# Side-chain replacements in a nanobody designed against an slr1659 superfamily regulator

Target, an slr1659 superfamily regulator from Nannocystis sp. (possibly a single domain of the protein): MEVRETEAVVRFSPETATVYFSGALRLANVKAYDNVAKLLHAAAAQVGEQPLVLDFKELKFLNSSGITALSLFVVGARKAGKPQLKLVGSKATAWQQKSLANFQMLWKEVPLVIE

Starting binder, a 124-residue nanobody (VHH): QVQLQESGGGLVQAGGSLKLSCTASGLDLEDFIVGWFRQIARKKREFVASISGKDGKINYLDSVKGRFIISRDDAKNTLYLQMNSLKPEDTAVYYCAATLVFGNPEIPENYFYWGQGTQVTVSS

Predicted complex (target, then binder):
Amino acid sequence: MEVRETEAVVRFSPETATVYFSGALRLANVKAYDNVAKLLHAAAAQVGEQPLVLDFKELKFLNSSGITALSLFVVGARKAGKPQLKLVGSKATAWQQKSLANFQMLWKEVPLVIE
Amino acid sequence: QVQLQESGGGLVQAGGSLKLSCTASGLDLEDFIVGWFRQIARKKREFVASISGKDGKINYLDSVKGRFIISRDDAKNTLYLQMNSLKPEDTAVYYCAATLVFGNPEIPENYFYWGQGTQVTVSS
């Protein structure tokens, strides 16, 4: 499964139970992220009891609407109690410190790996 | 579908009080930063007050601090703004707004859900 935007790709790999974010996500509003949200929900359904990994290491930029769309997914997963989540980020990208902090404000127990 | 609905606006004399309400559907306000903004014709929306979801942190515009009280009833999924000692300068359309972006709560561009607004008119 993948969503291709002009500057970004979001891809789910069932083999690694991981959603890979790459490029720059700067869509105009939260509704423009509906296809990304659909991919996330489909990935959550496929991993079953495995943790779903969100890998941001190749994502160079994520705008406020993108942070909001992903945050809605995180809140939904927390409230449903599934899937379990794991976040993977990179210290090399300034946006990730802010965005990962935002997701952890919503669900503090989510494991975070910085590479 | 997310909806925010304001109520409680109206006409009041200077020195009077009003209590605004904002009822949410499609989201739980306790997860969000929620706030009140106001708009006078032909001007930018001005931050009035906010309350942050999980930590409950409250911020006020300096000119309303001590007169306005923001509060939230999570059981009713409703945000309130108690406005006391009202002045003609408080005349505006008041909007409630919500966001999951925990940046500066005073910036209206950080808010992604908005109500339709309720008119508050304070006569001299």

The site is a largely helical surface of the target. Binder CDR1 meets its positively charged edge, where D28 forms a salt bridge with target K79, and D31 with target R78 and K79. In CDR3, L100 packs against target S71 and L72, F102 against target N102, M105 and L106, and F112 against target V30, S64, S65 and T68. Backbone hydrogen bonds also link L100 and F102 to target N102.

All structures and changes in binding are computational predictions, unconfirmed by measurement. Residues are numbered sequentially along each chain, not by an antibody scheme. Every replacement is in the binder, and each trial is built on and compared with the current lead, initially the starting design.

## CDR3 and CDR1 against the helices

In trial 1, the F102N variant is predicted to lose affinity for the target. The original phenylalanine lies against target N102, M105 and L106, whereas the variant cannot be placed reliably on the target. Asparagine is small and polar, so it is probably a poor substitute for an aromatic ring beside methionine and leucine.

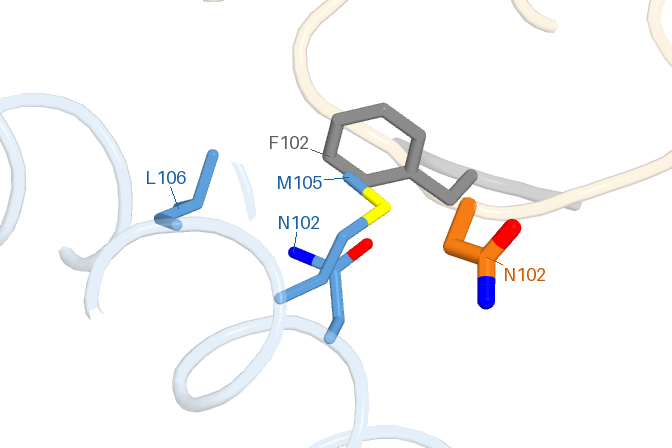
F102N beside target N102, M105 and L106, with the old side chain in gray, the new one in orange and target residues in blue. Each close-up shows one of several predicted models, with close polar atoms joined by dashes; the text goes by what most predictions agree on, which may be fewer bonds.

In trial 2, the L100R variant shows poorer predicted binding. Leucine packs against target S71 and L72, and no dependable binding mode emerges with arginine. A long, charged side chain is costly to shield from water and plausibly fits badly where a compact nonpolar one sat.

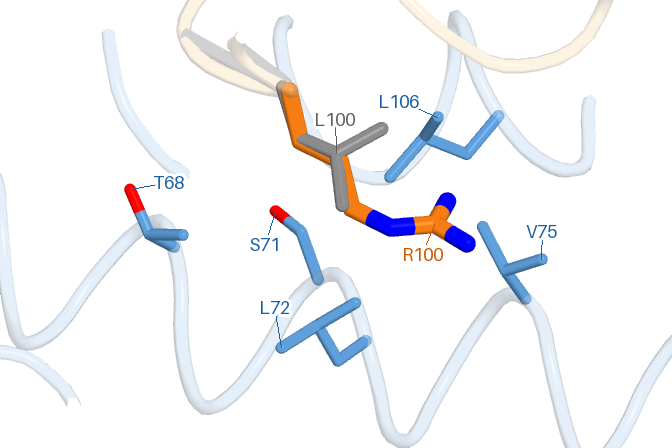
L100R, laid onto the earlier design's pose, with target T68, S71, L72, V75 and L106.

In trial 3, introducing D31Y is expected to lower binding to the target. The aspartate pairs with both target R78 and K79, and with tyrosine the arrangement of the complex becomes uncertain. The likely cause is the loss of a negative charge facing this basic edge, although the added bulk may contribute.

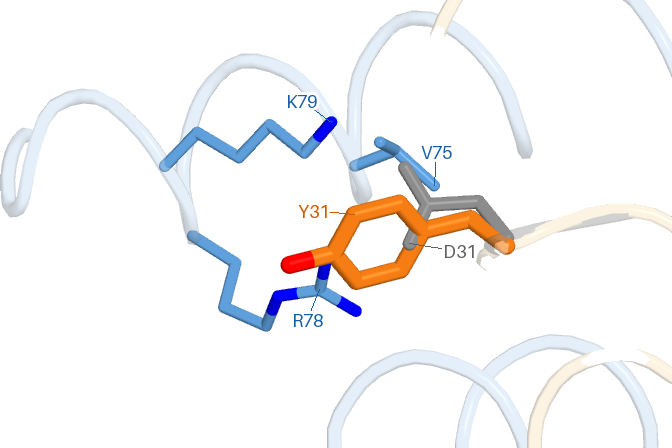
D31Y, laid onto the earlier design's pose, with target V75, R78 and K79.

In trial 4, the D28N+F32L variant is predicted to lose affinity. In the current lead, D28 forms a salt bridge with target K79, and F32 only grazes target L72. The variant gives up a charge and an aromatic ring together and has no well-defined position on the target. Either replacement could be responsible.

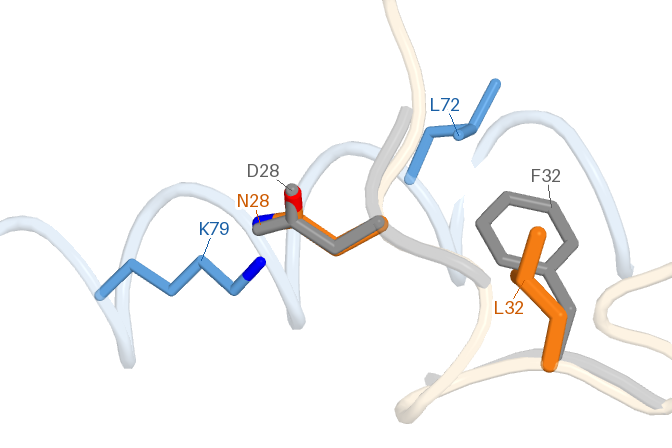
D28N+F32L, laid onto the earlier design's pose, with target L72 and K79.

## The C-terminal end of CDR3

In trial 5, the N110L+F112M variant shows essentially unchanged predicted binding. Binder position 110 has no lasting contact with the target as either residue. At 112, phenylalanine packs against target V30, S64, S65 and T68, while methionine retains only S64. The smaller footprint carries no evident cost, which suggests some tolerance here, unless N110L compensates. The starting design remains the current lead.

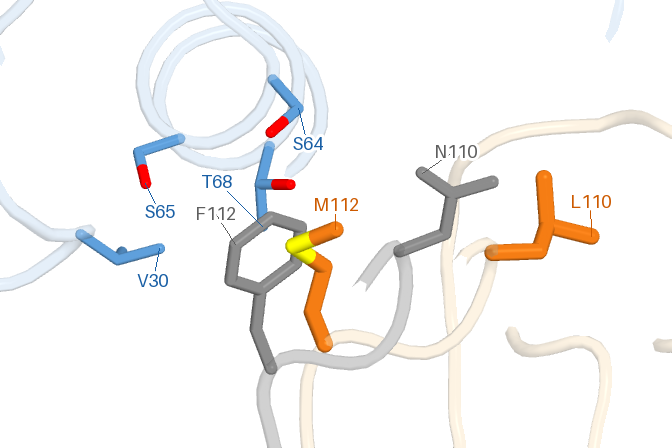
N110L+F112M with target V30, S64, S65 and T68.

In trial 6, introducing D55S+F112L is expected to lower binding. D55, in CDR2, does not consistently touch the target, so F112 is the one with contacts to lose, and the variant cannot be positioned with confidence. Branched leucine may follow the surface less well than phenylalanine or flexible methionine, but an indirect effect of D55S is also possible.

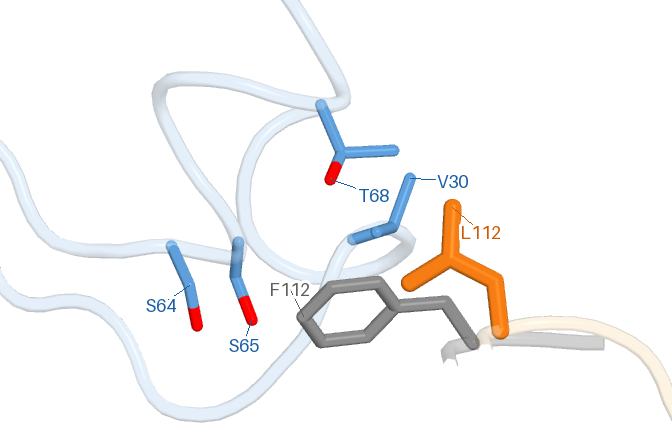
F112L with target V30, S64, S65 and T68.

In trial 7, the Y113V variant is predicted to gain affinity. Tyrosine makes only marginal contact with target V30 and L72, and valine makes no persistent contact, but the nanobody shifts on the target. In CDR1, E30 gains a salt bridge with target K79, and D28 and D31 now also pack against that lysine. In CDR3, L100 leaves target L72, and the backbone hydrogen bonds from L100 and F102 to target N102 disappear.

The benefit therefore appears to be indirect: removing a bulky side chain at the rim may let the binder settle closer to the basic edge. Y113V is carried forward in the current lead.

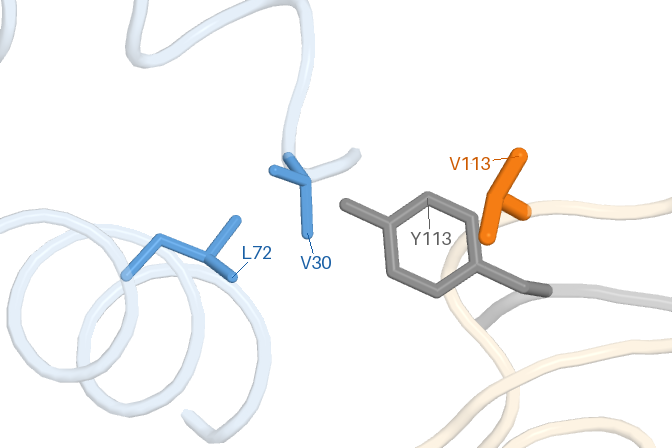
Y113V with target V30 and L72.

## CDR1 position 31 and the middle of CDR3

In trial 8, the D31Y variant, now made with Y113V present, shows much poorer predicted binding. In the shifted complex, D31 packs against target V75 and K79 as well as forming salt bridges with R78 and K79. Tyrosine again leaves the binding mode unresolved. The larger penalty is consistent with the aspartate now being more closely engaged.

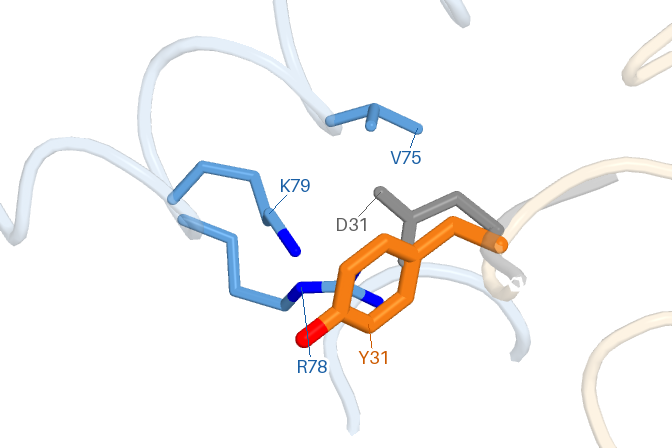
D31Y, laid onto the earlier design's pose, with target V75, R78 and K79.

In trial 9, introducing V101P+E106L is expected to raise binding. Binder V101 only brushes target L106, whereas proline packs against it, and binder F32 gains contact with target V75. Binder position 106 stays clear of steady contact as either glutamate or leucine. Proline offers a nonpolar ring and restricts the backbone, which could hold the loop in a suitable shape, but its effect cannot be separated from that of E106L. Both replacements join Y113V in the current lead.

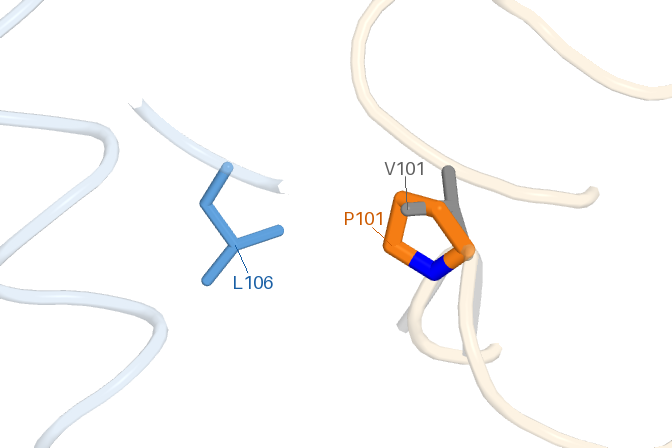
V101P with target L106.

## CDR3 around positions 100 and 102

In trial 10, the L100Q variant is predicted to lose a large amount of affinity. Leucine now packs against target T68 and S71, and glutamine yields no reliable complex. Although both target residues carry hydroxyl groups, the result suggests that this spot rewards close nonpolar packing more than a potential hydrogen-bonding partner.

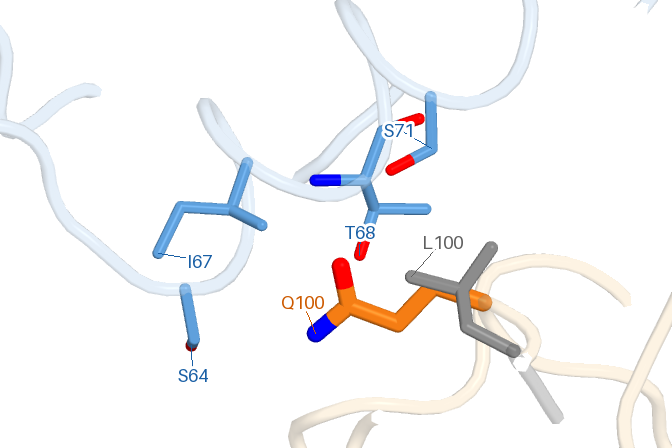
L100Q with target S64, I67, T68 and S71.

In trial 11, the L100P+F112W variant shows far poorer predicted binding. In the current lead, L100 rests on target T68 and S71, and F112 on target T68 and L72, so the two flank the same threonine. The variant's placement is uncertain. Proline shortens the side chain and constrains the backbone, while tryptophan needs more room, and either could disturb this shared surface.

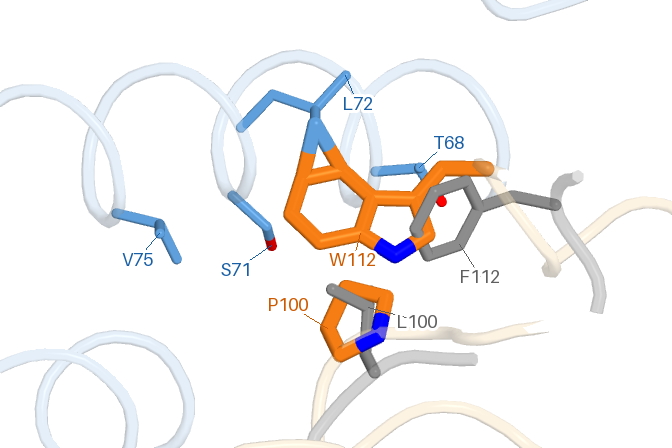
L100P+F112W with target T68, S71, L72 and V75.

In trial 12, introducing L100I+F112Y is expected to lower binding sharply. Both replacements are conservative, yet the packing on target T68, S71 and L72 gives way to an ill-defined complex. Isoleucine branches closer to the backbone than leucine, and tyrosine adds a hydroxyl to the ring. At least one of these small differences seems to matter, though the trial does not show which.

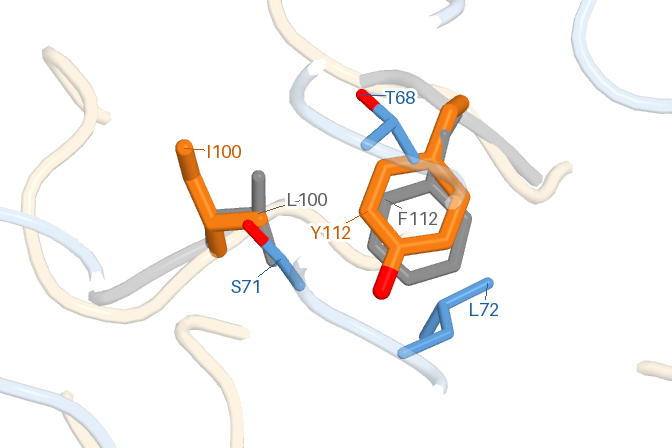
L100I+F112Y, laid onto the earlier design's pose, with target T68, S71 and L72.

In trial 13, the F102T variant is predicted to lose much of its affinity. The phenylalanine now spans target I67, N102, M105 and L106, a mostly hydrophobic patch. With threonine, no convincing fit is found. Like asparagine in trial 1, it is probably too short and too polar to cover this surface.

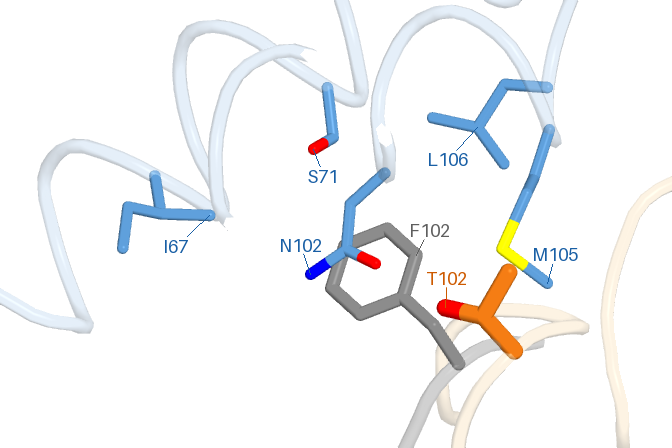
F102T with target I67, S71, N102, M105 and L106.

In trial 14, the L100N variant shows poorer predicted binding. Asparagine packs against target T68 and hydrogen bonds to it, but lacks leucine's contact with S71. Elsewhere, binder F112 gains contact with target V30, while binder F102 loses target I67 and M105. The new hydrogen bond apparently does not repay the lost packing. Together with the arginine and glutamine variants, this suggests that leucine both covers its own spot and helps to seat F102.

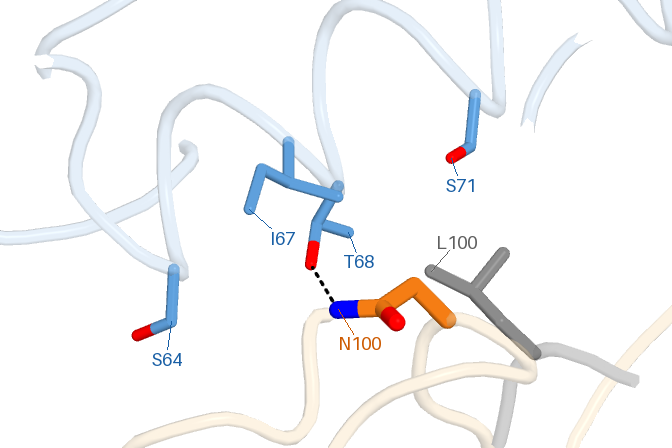
L100N with target S64, I67, T68 and S71.

In trial 15, introducing F102M is expected to lower binding substantially. Methionine keeps the contacts with target N102 and L106 but loses those with I67 and M105. Because this side chain is also nonpolar, hydrophobicity alone seems insufficient. All three replacements at 102 are consistent with a need for the broad, rigid face of an aromatic ring.

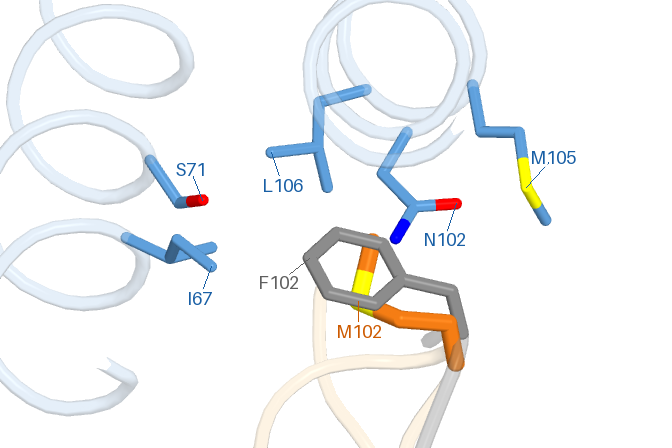
F102M with target I67, S71, N102, M105 and L106.

## The flanks of the site

In trial 16, the D31Y variant, this time with V101P+E106L also present, is predicted to lose affinity by a wide margin. D31 still packs against target V75 and K79 and pairs with R78 and K79, and tyrosine once more leaves no trustworthy complex. The same direction in three backgrounds supports a preference for a small acidic residue here.

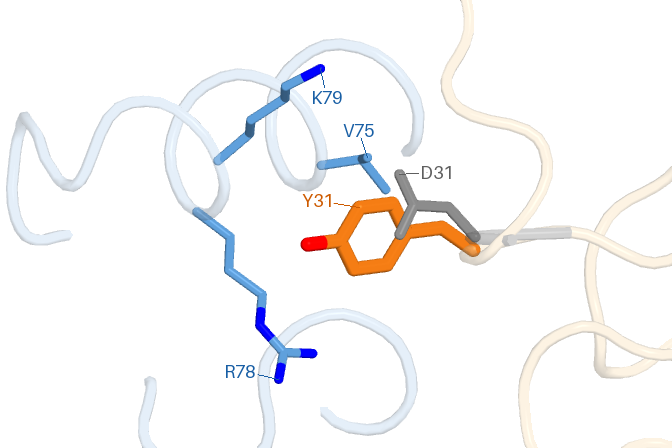
D31Y with target V75, R78 and K79.

In trial 17, the G103R variant shows much better predicted binding. Glycine, next to F102 in CDR3, has no side chain and no sustained contact with the target. Arginine hydrogen bonds to target S64 and T68, including the backbone of S64, while binder F32 loses its contact with target V75.

The long side chain and its guanidinium donors suit these oxygen atoms, which probably explains the gain. Unlike arginine or asparagine at 100, it adds polar chemistry without replacing a side chain that packs on the target. G103R is carried forward in the current lead.

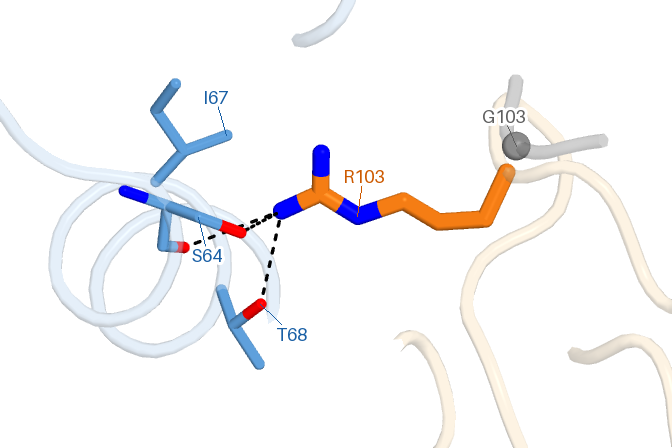
G103R with target S64, I67 and T68.

In trial 18, introducing E30R+S52G is expected to leave binding about the same. Binder E30 loses its salt bridge with target K79, and arginine puts a like charge near that lysine. Position 52, in CDR2, has no stable contact before or after. The contacts alone do not explain the neutral result. Binder D28 and D31 may satisfy K79 adequately, or S52G may offset a loss. The current lead is unchanged.

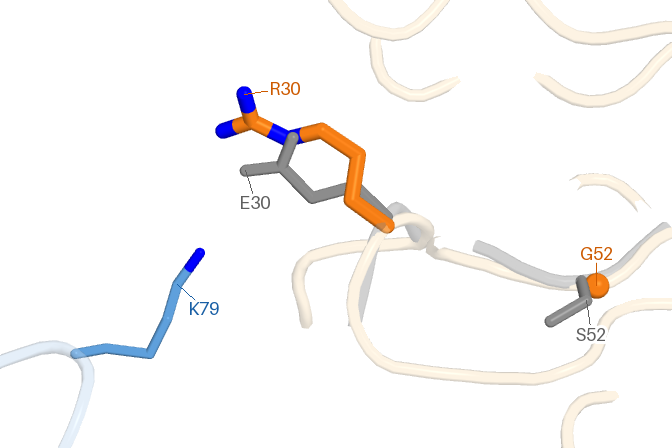
E30R+S52G with target K79.

In trial 19, the F32L variant is predicted to lose affinity. The CDR1 phenylalanine packs against target L72, and leucine no longer maintains any contact, presumably because its reach is shorter. F32L may thus have contributed to the result of trial 4, although the background differs and D28N is never tested alone.

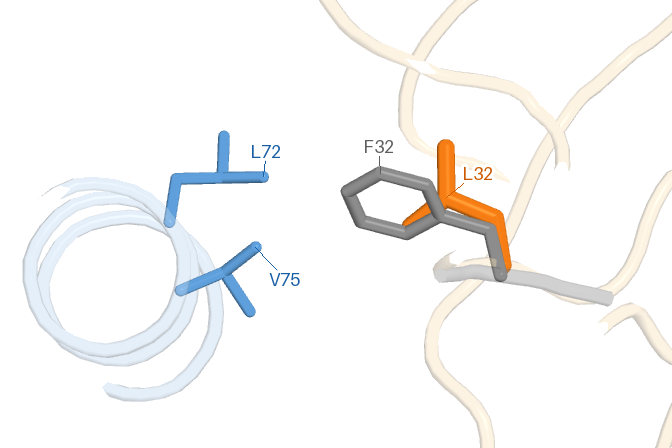
F32L with target L72 and V75.

## The resulting complex

The best design overall carries V101P+G103R+E106L+Y113V, all in CDR3. It is predicted to bind far better than the starting design, and its interface is modelled with confidence.

Final sequence: QVQLQESGGGLVQAGGSLKLSCTASGLDLEDFIVGWFRQIARKKREFVASISGKDGKINYLDSVKGRFIISRDDAKNTLYLQMNSLKPEDTAVYYCAATLPFRNPLIPENYFVWGQGTQVTVSS

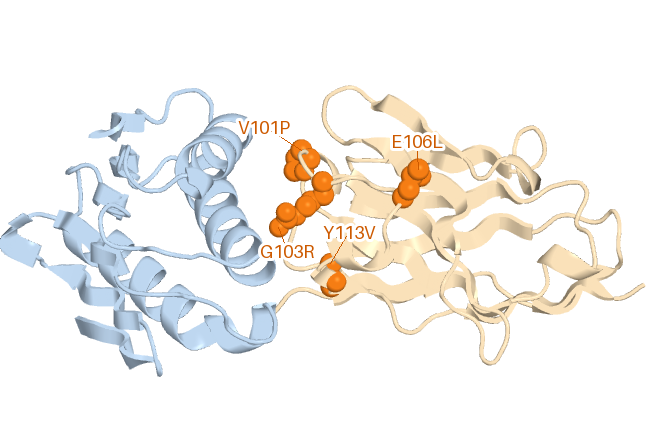
The whole final complex, with the target in pale blue, the binder in pale orange and the side chains that differ from the start as orange spheres.

## What the predictions favor

The predictions favor a packed CDR3 core with polar contacts on either side. Binder position 102 is best served by phenylalanine, which in the final complex covers target I67, S71, N102, M105 and L106, and position 100 by leucine against target T68 and S71. Polar replacements at either position, and methionine at 102, are to be avoided. Binder F32 and F112 add aromatic packing on target L72. Leucine is disfavored at 32, while the evidence at 112 comes only from paired replacements, of which just the methionine variant holds its predicted affinity.

On one side, arginine at binder position 103 supplies hydrogen bonds to target S64 and T68. On the other, target R78 and K79 call for aspartate at binder position 31, where tyrosine is consistently disfavored. Binder D28 and E30 also pair with K79, but the contribution of D28 is not isolated and E30 appears dispensable.

Around this core, the predictions favor valine over bulky tyrosine at binder position 113, and proline at 101 against target L106, tested only together with binder E106L. More generally, they favor keeping the side chains that already pack closely and seeking new contacts from neighboring positions that make few or none.